Reading a nanobody interface on a bacterial adhesin domain

The target is an adhesin domain-containing protein from Microbacterium imperiale, or possibly one domain of it. The site spans strands and loops, mixing charged side chains with small residues and a methionine.

Target sequence: MCVAGVVALRGSDTDLSFSGECDRVEIEGAGLDVDLSDARVATVVVRGDRIEVDLADVDALEVTGQAADIDADMIGSLSVAGDRNVVDGDEISAVSVSGNDNRVHADRLGSVEQAGDRNDIRPD

Starting nanobody: DVQLQASGGGSVQAGGSLRLSCVASQNINSFQVLGWYRQVPGSQRERVALIVGSYISYAGSVEGRFTISRDNAKNSIYLQMNNLKPEDSAVYYCRAFNGVLYWGQGTQVTVSS

Folding the sequences together gives this model.
């Protein structure tokens, strides 16, 4: 349910999903399995721990939690400011990572800016 | 506050070409993502082509046939569409994102076989 351009998905240890159009999806919690593969969204924000997300295309993806596992078709701008997060996509146009032990792989990978340690950011 | 004015649609025979234009009411350098989407009646809008900084992305169905470009001095983005097919018939929308999402009005493209 998209309210004023925002869907808020919150919880712990559960499966959530959204399909349809919305400008922004905010995901917050722990142990979530979120299916957005049939959604048309501009911004996705992931905050919390052990959150798994399936996406199609997104203009901006922000990850500020830990141990997220995110699959997407296309990501415009990716920002990762946490640890042990994994992001896989077919295409990621711009990446900014400022945490540790993150993995970002894509078939096509654009620009990369990184700080922090032990990050693995490269094309597949 | 931000307005996007799209133009250039029309009717063309298969194999033909069209060029779409979209003029923004403010400096397009302020947008993270610029691009074109299209919609066939009864379907969702689908991505056609995007510009993200210096990086350009195309949907697989149009790659090699369509070219997106920008002219910052004119606050405009363009979509050159070559070798058009009937399945390219749709309403084409320009779209800009800077943390807030803006859509232009659509322009109809009709490709007859």

Numbering is sequential along each chain and follows no antibody scheme. Every structure and binding effect here is computed rather than measured.

At the start, the binder's CDR3 sets Arg95 against target Asp59, with Phe97 and Leu101 on target Ala42. CDR2 covers target Met74, Gly76, Glu91, Ser93 and Gly110, while the framework reaches target Arg40 and Asp57. Each mutant is built on and compared with the baseline, the best design so far.

1. What does F97M+L101A do in CDR3? It brings a predicted loss. Binder Phe97 rests on target Ala42, Asp59 and Ala60, and binder Leu101 also touches Ala42. The mutant cannot be placed reliably. Reduced nonpolar cover is a plausible cause, though neither substitution can be singled out.

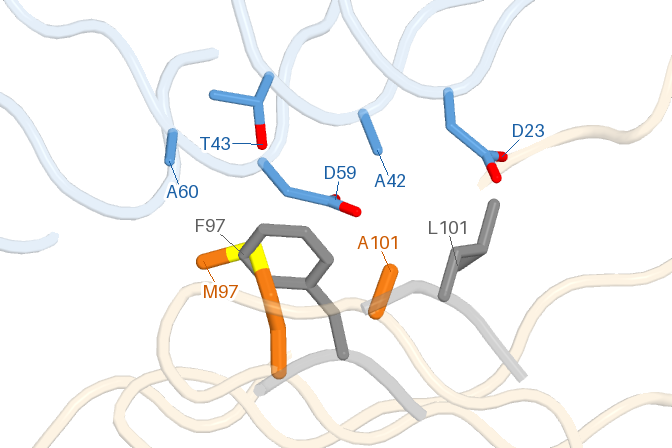
F97M+L101A near target Ala42, Asp59 and Ala60, with old side chains gray, new ones orange and target residues blue. Only one of the repeated predictions is pictured each time, with dashes for its possible hydrogen bonds; only those that persist from model to model count as bonds in the text.

2. How does L101Y, an aromatic ring in CDR3, fare? Predicted affinity falls. The binder's leucine lies against target Ala42, and the bulkier, more polar tyrosine may fit there less well, but the mutant's position is too uncertain to tell.

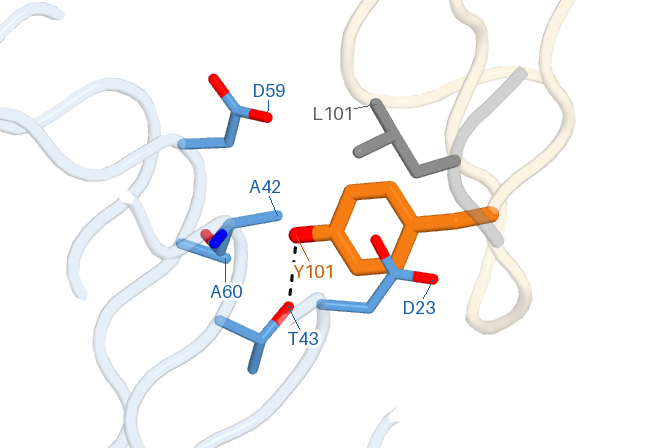
L101Y near target Asp23, Ala42 and Thr43.

3. What if CDR3 takes R95H+F97Q? The predicted loss is large. The substitutions remove the arginine that forms a salt bridge with target Asp59 and the ring that covers target Ala42 and Ala60. No dependable complex emerges; a mostly neutral histidine and a polar glutamine probably replace neither role.

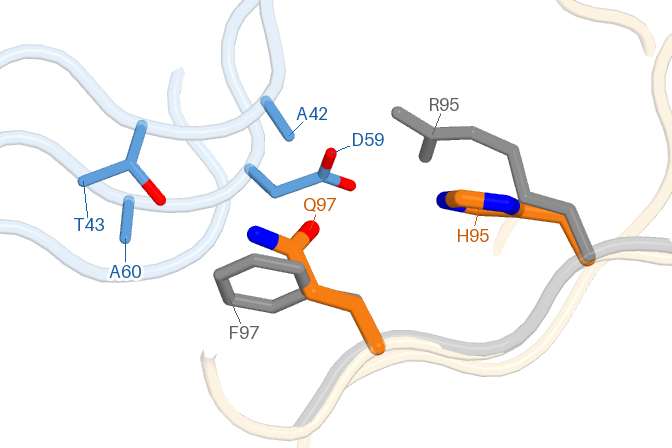
R95H+F97Q laid onto the baseline pose, near target Ala42, Asp59 and Ala60.

4. What comes of V52I+Y55F in CDR2? A predicted gain, and this mutant becomes the baseline. Binder Ile52 keeps the contact with target Ser93 and trades Gly76 for Met74. Binder Phe55 gives up tyrosine's hydrogen bond to target Glu91 and lies against Ser93 and Arg108. In the framework, Arg45 gains a salt bridge to target Glu21, and Gln44 shifts its hydrogen bond from target Arg40 to the Asp38 backbone. Better nonpolar fit may reseat the binder, but the credit belongs to the pair.

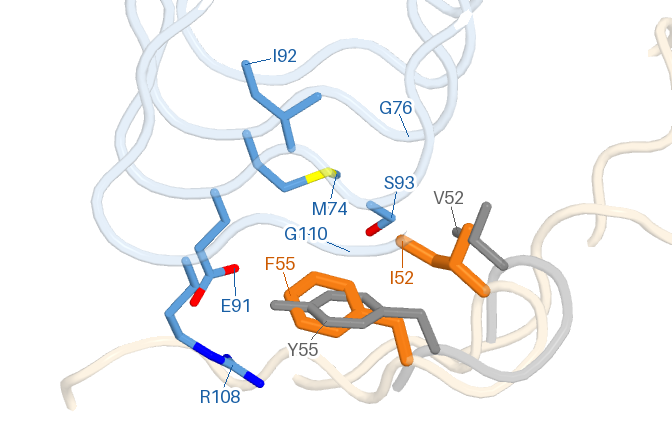
V52I+Y55F near target Met74, Glu91, Ser93 and Arg108.

5. How does CDR2 respond to two asparagines, F55N+S57N? This mutant is predicted to bind far more weakly. In the baseline, binder Phe55 leans on target Ser93 and Arg108, and binder Ser57 hydrogen-bonds to target Glu91. The new contacts are unresolved, but a small amide is unlikely to replace the ring's broad surface.

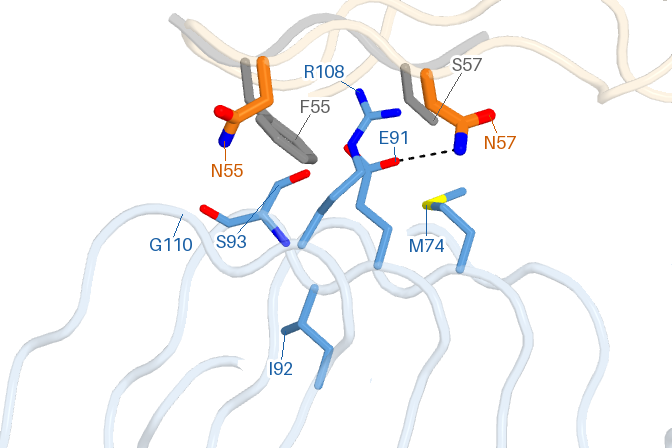
F55N+S57N near target Glu91, Ser93 and Arg108.

6. What about V33H+I52E, spanning CDR1 and CDR2? It is computed to be strongly unfavorable. Binder Val33 touches target Asp59, and binder Ile52 touches target Met74 and Ser93. With no trustworthy placement, we can only infer that histidine crowds its spot or that glutamate brings charge where a hydrocarbon fits better.

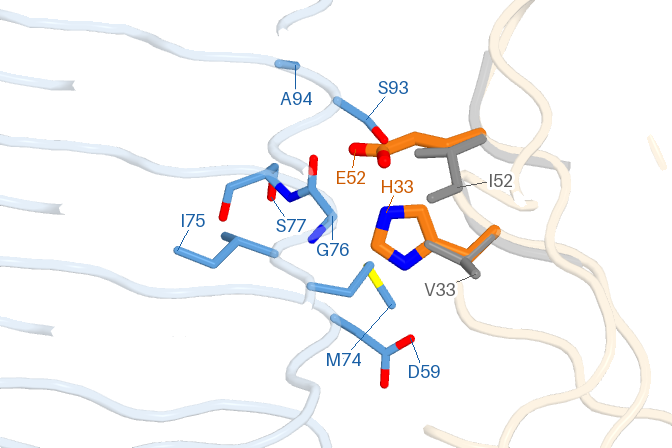
V33H+I52E laid onto the baseline pose, near target Asp59, Met74 and Ser93.

7. Where does F55V, which keeps this CDR2 position nonpolar, lead? To a large predicted loss. The modelled complex is uncertain, but valine is probably too short to span target Ser93 and Arg108 as phenylalanine does. Hydrophobicity alone seems insufficient.

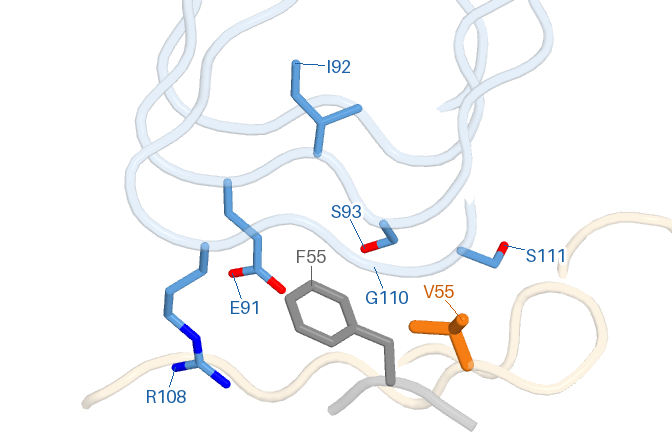
F55V near target Glu91, Ser93 and Arg108.

8. What happens when I56R adds a positive charge to CDR2? It is predicted to diminish binding. The backbone of binder Ile56 hydrogen-bonds to target Arg108, whereas the new arginine only grazes that residue. Repulsion between like charges may be responsible, and an added contact between binder Arg47 and target Asp57 does not compensate.

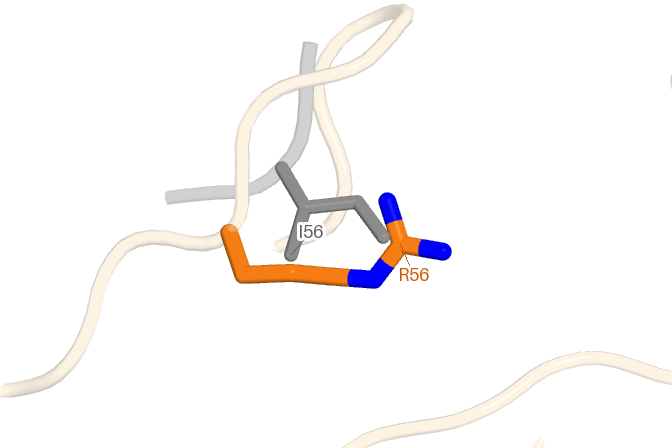
I56R, with no target residue close enough to be drawn.

9. How does F55L+Y58S play out in CDR2? Predicted affinity falls sharply, and the binder finds no well-defined placement. Binder Tyr58 has no steady target contact, so suspicion falls on losing the ring against target Ser93 and Arg108, although the serine could also unsettle the binder's own structure.

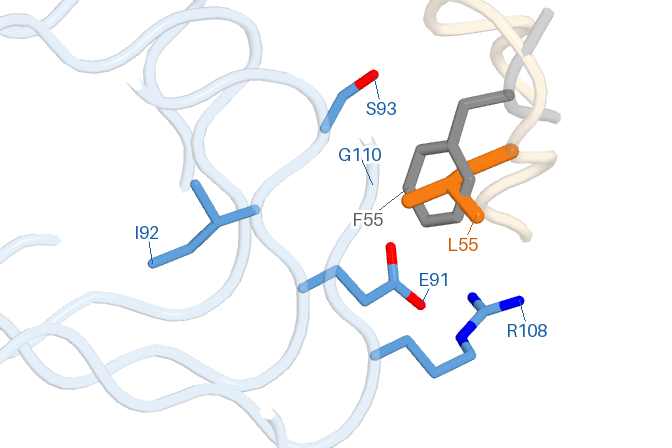
F55L near target Glu91, Ser93 and Arg108.

10. What does V33T do in CDR1? It is predicted to boost binding and is carried forward. Threonine is about the size of valine, but its hydroxyl turns a simple touch on target Asp59 into a hydrogen bond. Binder Gln32 also gains a hydrogen bond to that aspartate's backbone, while binder Ile52 loses its packing against target Ser93. A small donor appears well matched to the carboxylate.

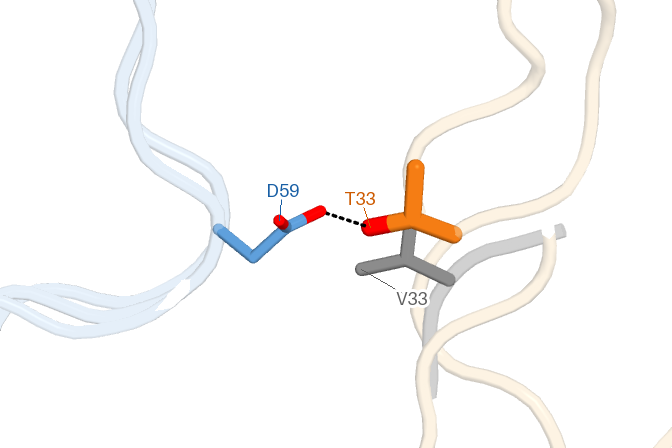
V33T beside target Asp59.

11. What follows from T33I+F55Y, in CDR1 and CDR2? A large predicted loss. Binder Ile33 touches target Asp59 without a hydrogen bond, and binder Gln32 and Gln44 lose their bonds to the target backbone. Binder Tyr55 regains the hydrogen bond to target Glu91, which apparently cannot offset these losses.

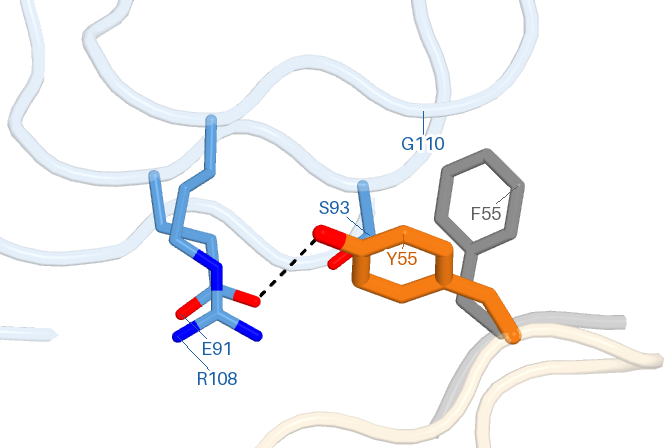
F55Y near target Glu91, Ser93 and Arg108, with the old binder laid onto the new pose.

12. And F55Y+F97H, which alters rings in CDR2 and CDR3? The pair is computed to be highly unfavorable. Both rings become more polar, one where the baseline covers target Ser93 and Arg108 through Gly110, the other over target Ala42, Asp59 and Ala60. These patches may prefer plain hydrocarbon, though no reliable structure shows it.

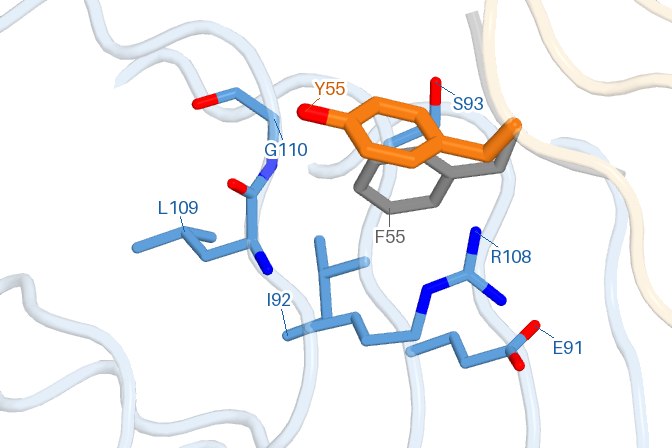
F55Y laid onto the baseline pose, near target Glu91, Ser93 and Arg108.

13. What if I52V+F55Y restores the starting CDR2, now alongside binder Thr33? Predicted affinity falls steeply. Binder Val52 touches target Gly76 and Ser93 but misses Met74, and binder Thr33 loses its bond to target Asp59. Binder Tyr55 bonds to target Glu91 and binder Glu63 pairs with target Arg108, so new polar contacts need not mean a better prediction.

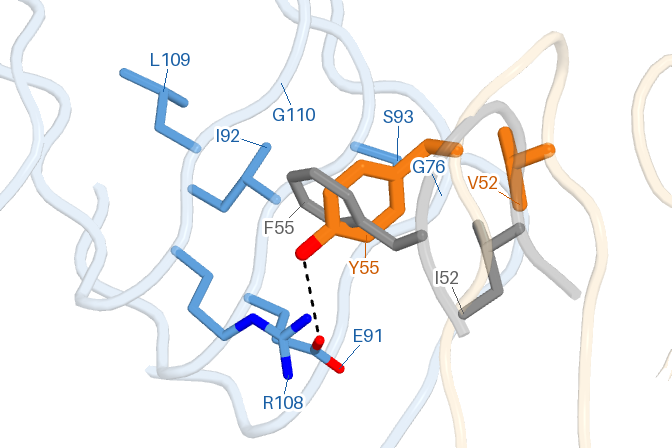
I52V+F55Y near target Gly76, Glu91, Ser93 and Arg108.

14. How does T33S+F55Q fare across CDR1 and CDR2? It is predicted to bind much more weakly, with no clear docking arrangement. Serine retains a hydroxyl that might serve target Asp59, while glutamine lacks the flat face that covers target Ser93 and Arg108. Losing the ring is the likelier cause, but threonine's methyl may matter too.

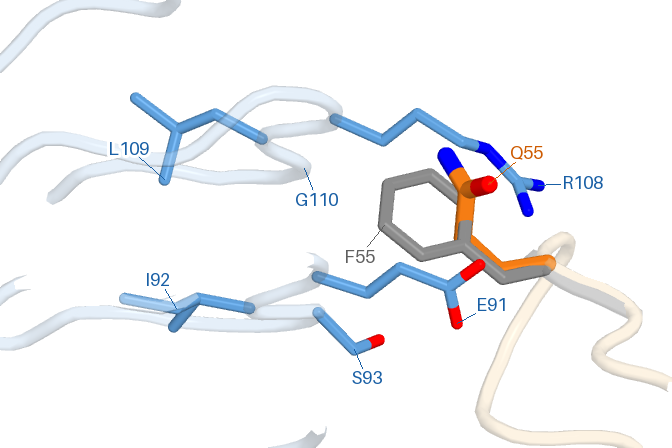
F55Q laid onto the baseline pose, near target Ser93, Arg108 and Gly110.

15. What is the effect of Q32H alone in CDR1? A large predicted loss. Binder Gln32 hydrogen-bonds to the backbone of target Asp59. The mutant's contacts cannot be read with confidence, but a rigid imidazole may be unable to put a donor where the flexible amide does.

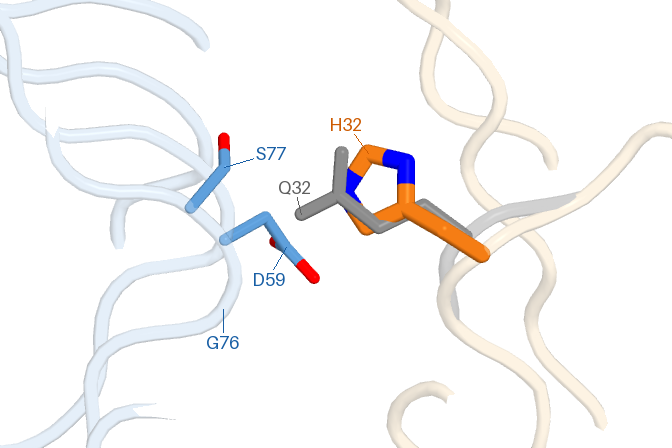
Q32H laid onto the baseline pose, near target Asp59, Gly76 and Ser77.

16. What does R95H do by itself in CDR3? It is predicted to diminish binding greatly. The salt bridge to target Asp59 becomes a hydrogen bond, and binder Thr33 loses its own bond to that residue. Binder Ile52 also slips from target Met74 toward Gly76. Arginine's charge and reach seem to anchor more than its immediate neighborhood.

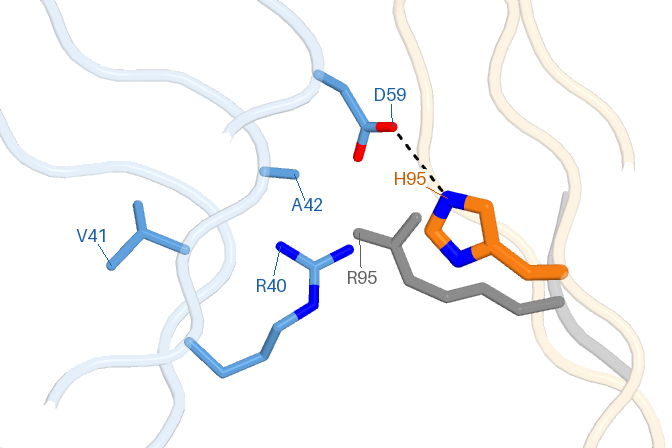
R95H near target Arg40, Ala42 and Asp59.

17. Where does N98D+L101V take CDR3? Predicted affinity rises, making this the baseline. Neither asparagine nor aspartate at binder position 98 holds a steady target contact. Binder Val101 only brushes target Asp23 and Ala42, where leucine rested on Ala42, and binder Ile52 regains its packing against target Ser93. These contacts do not clearly explain the gain, and neither substitution is tested alone.

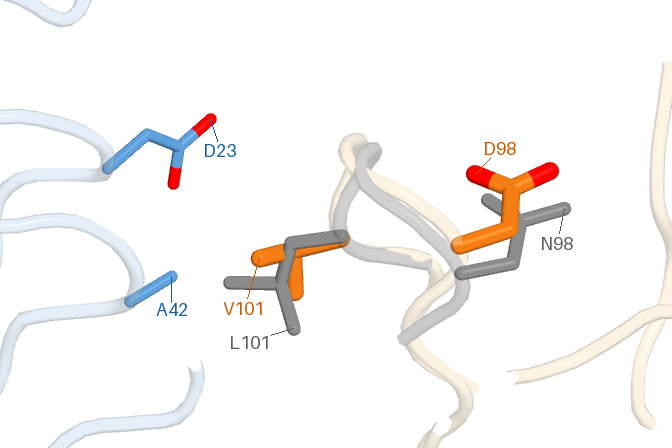
N98D+L101V near target Asp23 and Ala42.

18. What comes of Q32I+F55M in CDR1 and CDR2? The mutant is predicted to bind far more weakly. Binder Gln32 hydrogen-bonds to target Ser77 and the Asp59 backbone, whereas isoleucine makes no lasting contact. Binder Met55 keeps target Ser93 and Arg108 but misses Glu91 and Gly110, and binder Gln44 loses contacts with target Gly20 and Asp38. Lost hydrogen bonds and a smaller footprint may both contribute.

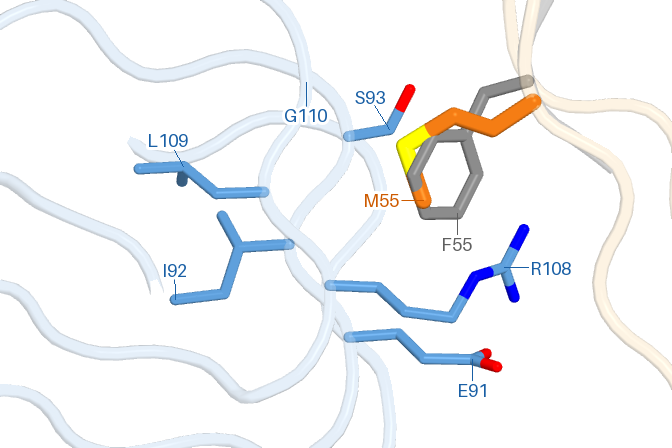
F55M near target Glu91, Ser93, Arg108 and Gly110.

19. What happens when S57D adds a negative charge to CDR2? It is computed to be strongly unfavorable. Binder Ser57 hydrogen-bonds to target Glu91; the aspartate has no steady partner, and the binder adopts a different pose. Repulsion between the two carboxylates is a likely reason.

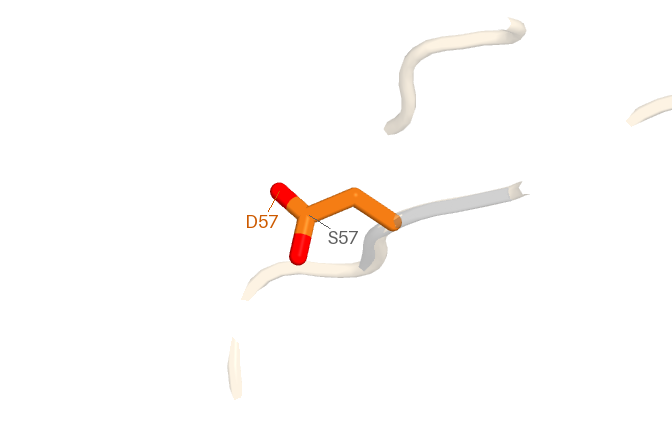
S57D, with the old binder laid onto the new pose and no target residue close enough to be drawn.

The best design is mutant 17, which carries V33T+V52I+Y55F+N98D+L101V. It is predicted to bind far more tightly than the start, and its interface is modelled with confidence.

Final sequence: DVQLQASGGGSVQAGGSLRLSCVASQNINSFQTLGWYRQVPGSQRERVALIIGSFISYAGSVEGRFTISRDNAKNSIYLQMNNLKPEDSAVYYCRAFDGVVYWGQGTQVTVSS

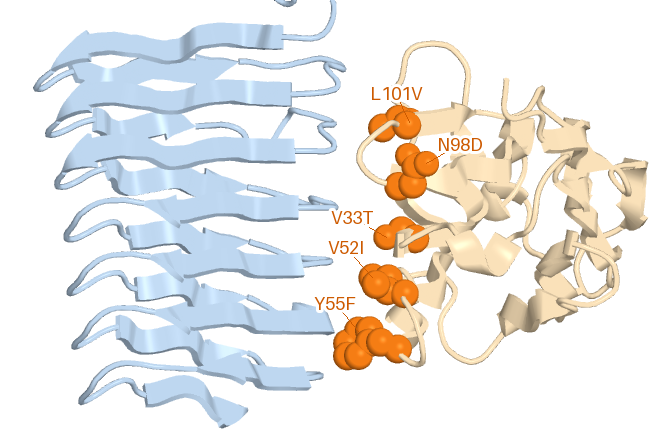
The final complex, with the target pale blue, the binder pale orange and side chains that differ from the start as orange spheres.

What, then, does this target want? Around target Asp59, the predictions favor a positive charge supported by hydrogen-bond donors: binder Arg95 for the salt bridge, threonine at position 33, and Gln32 reaching the target backbone and Ser77. The bond from binder Thr33 appears when it is introduced, although it is not among the final model's steady contacts. Beside this group, binder Phe97 covers target Ala42 and Ala60.

In CDR2, the predictions favor Ile52 together with Phe55, whose ring spreads over target Glu91, Ser93, Arg108 and Gly110. They also favor keeping binder Ile56, with its backbone bond to target Arg108, and a small neutral donor at binder position 57 for target Glu91. In CDR3, Asp98 and Val101 are favored as a pair, for unclear reasons. Framework Arg45, Glu46 and Arg47 form modelled salt bridges with target Glu21, Arg40 and Asp57, and binder Gln44 bonds to target Gly20 and Asp38, though no mutant tests these positions.

The predictions argue against placing like charges beside target Glu91 or Arg108, and against histidine at binder position 32 or 95. Every mutant that replaces binder Phe55 or Phe97 also shows a predicted loss, although most of those carry a second substitution that may share the blame.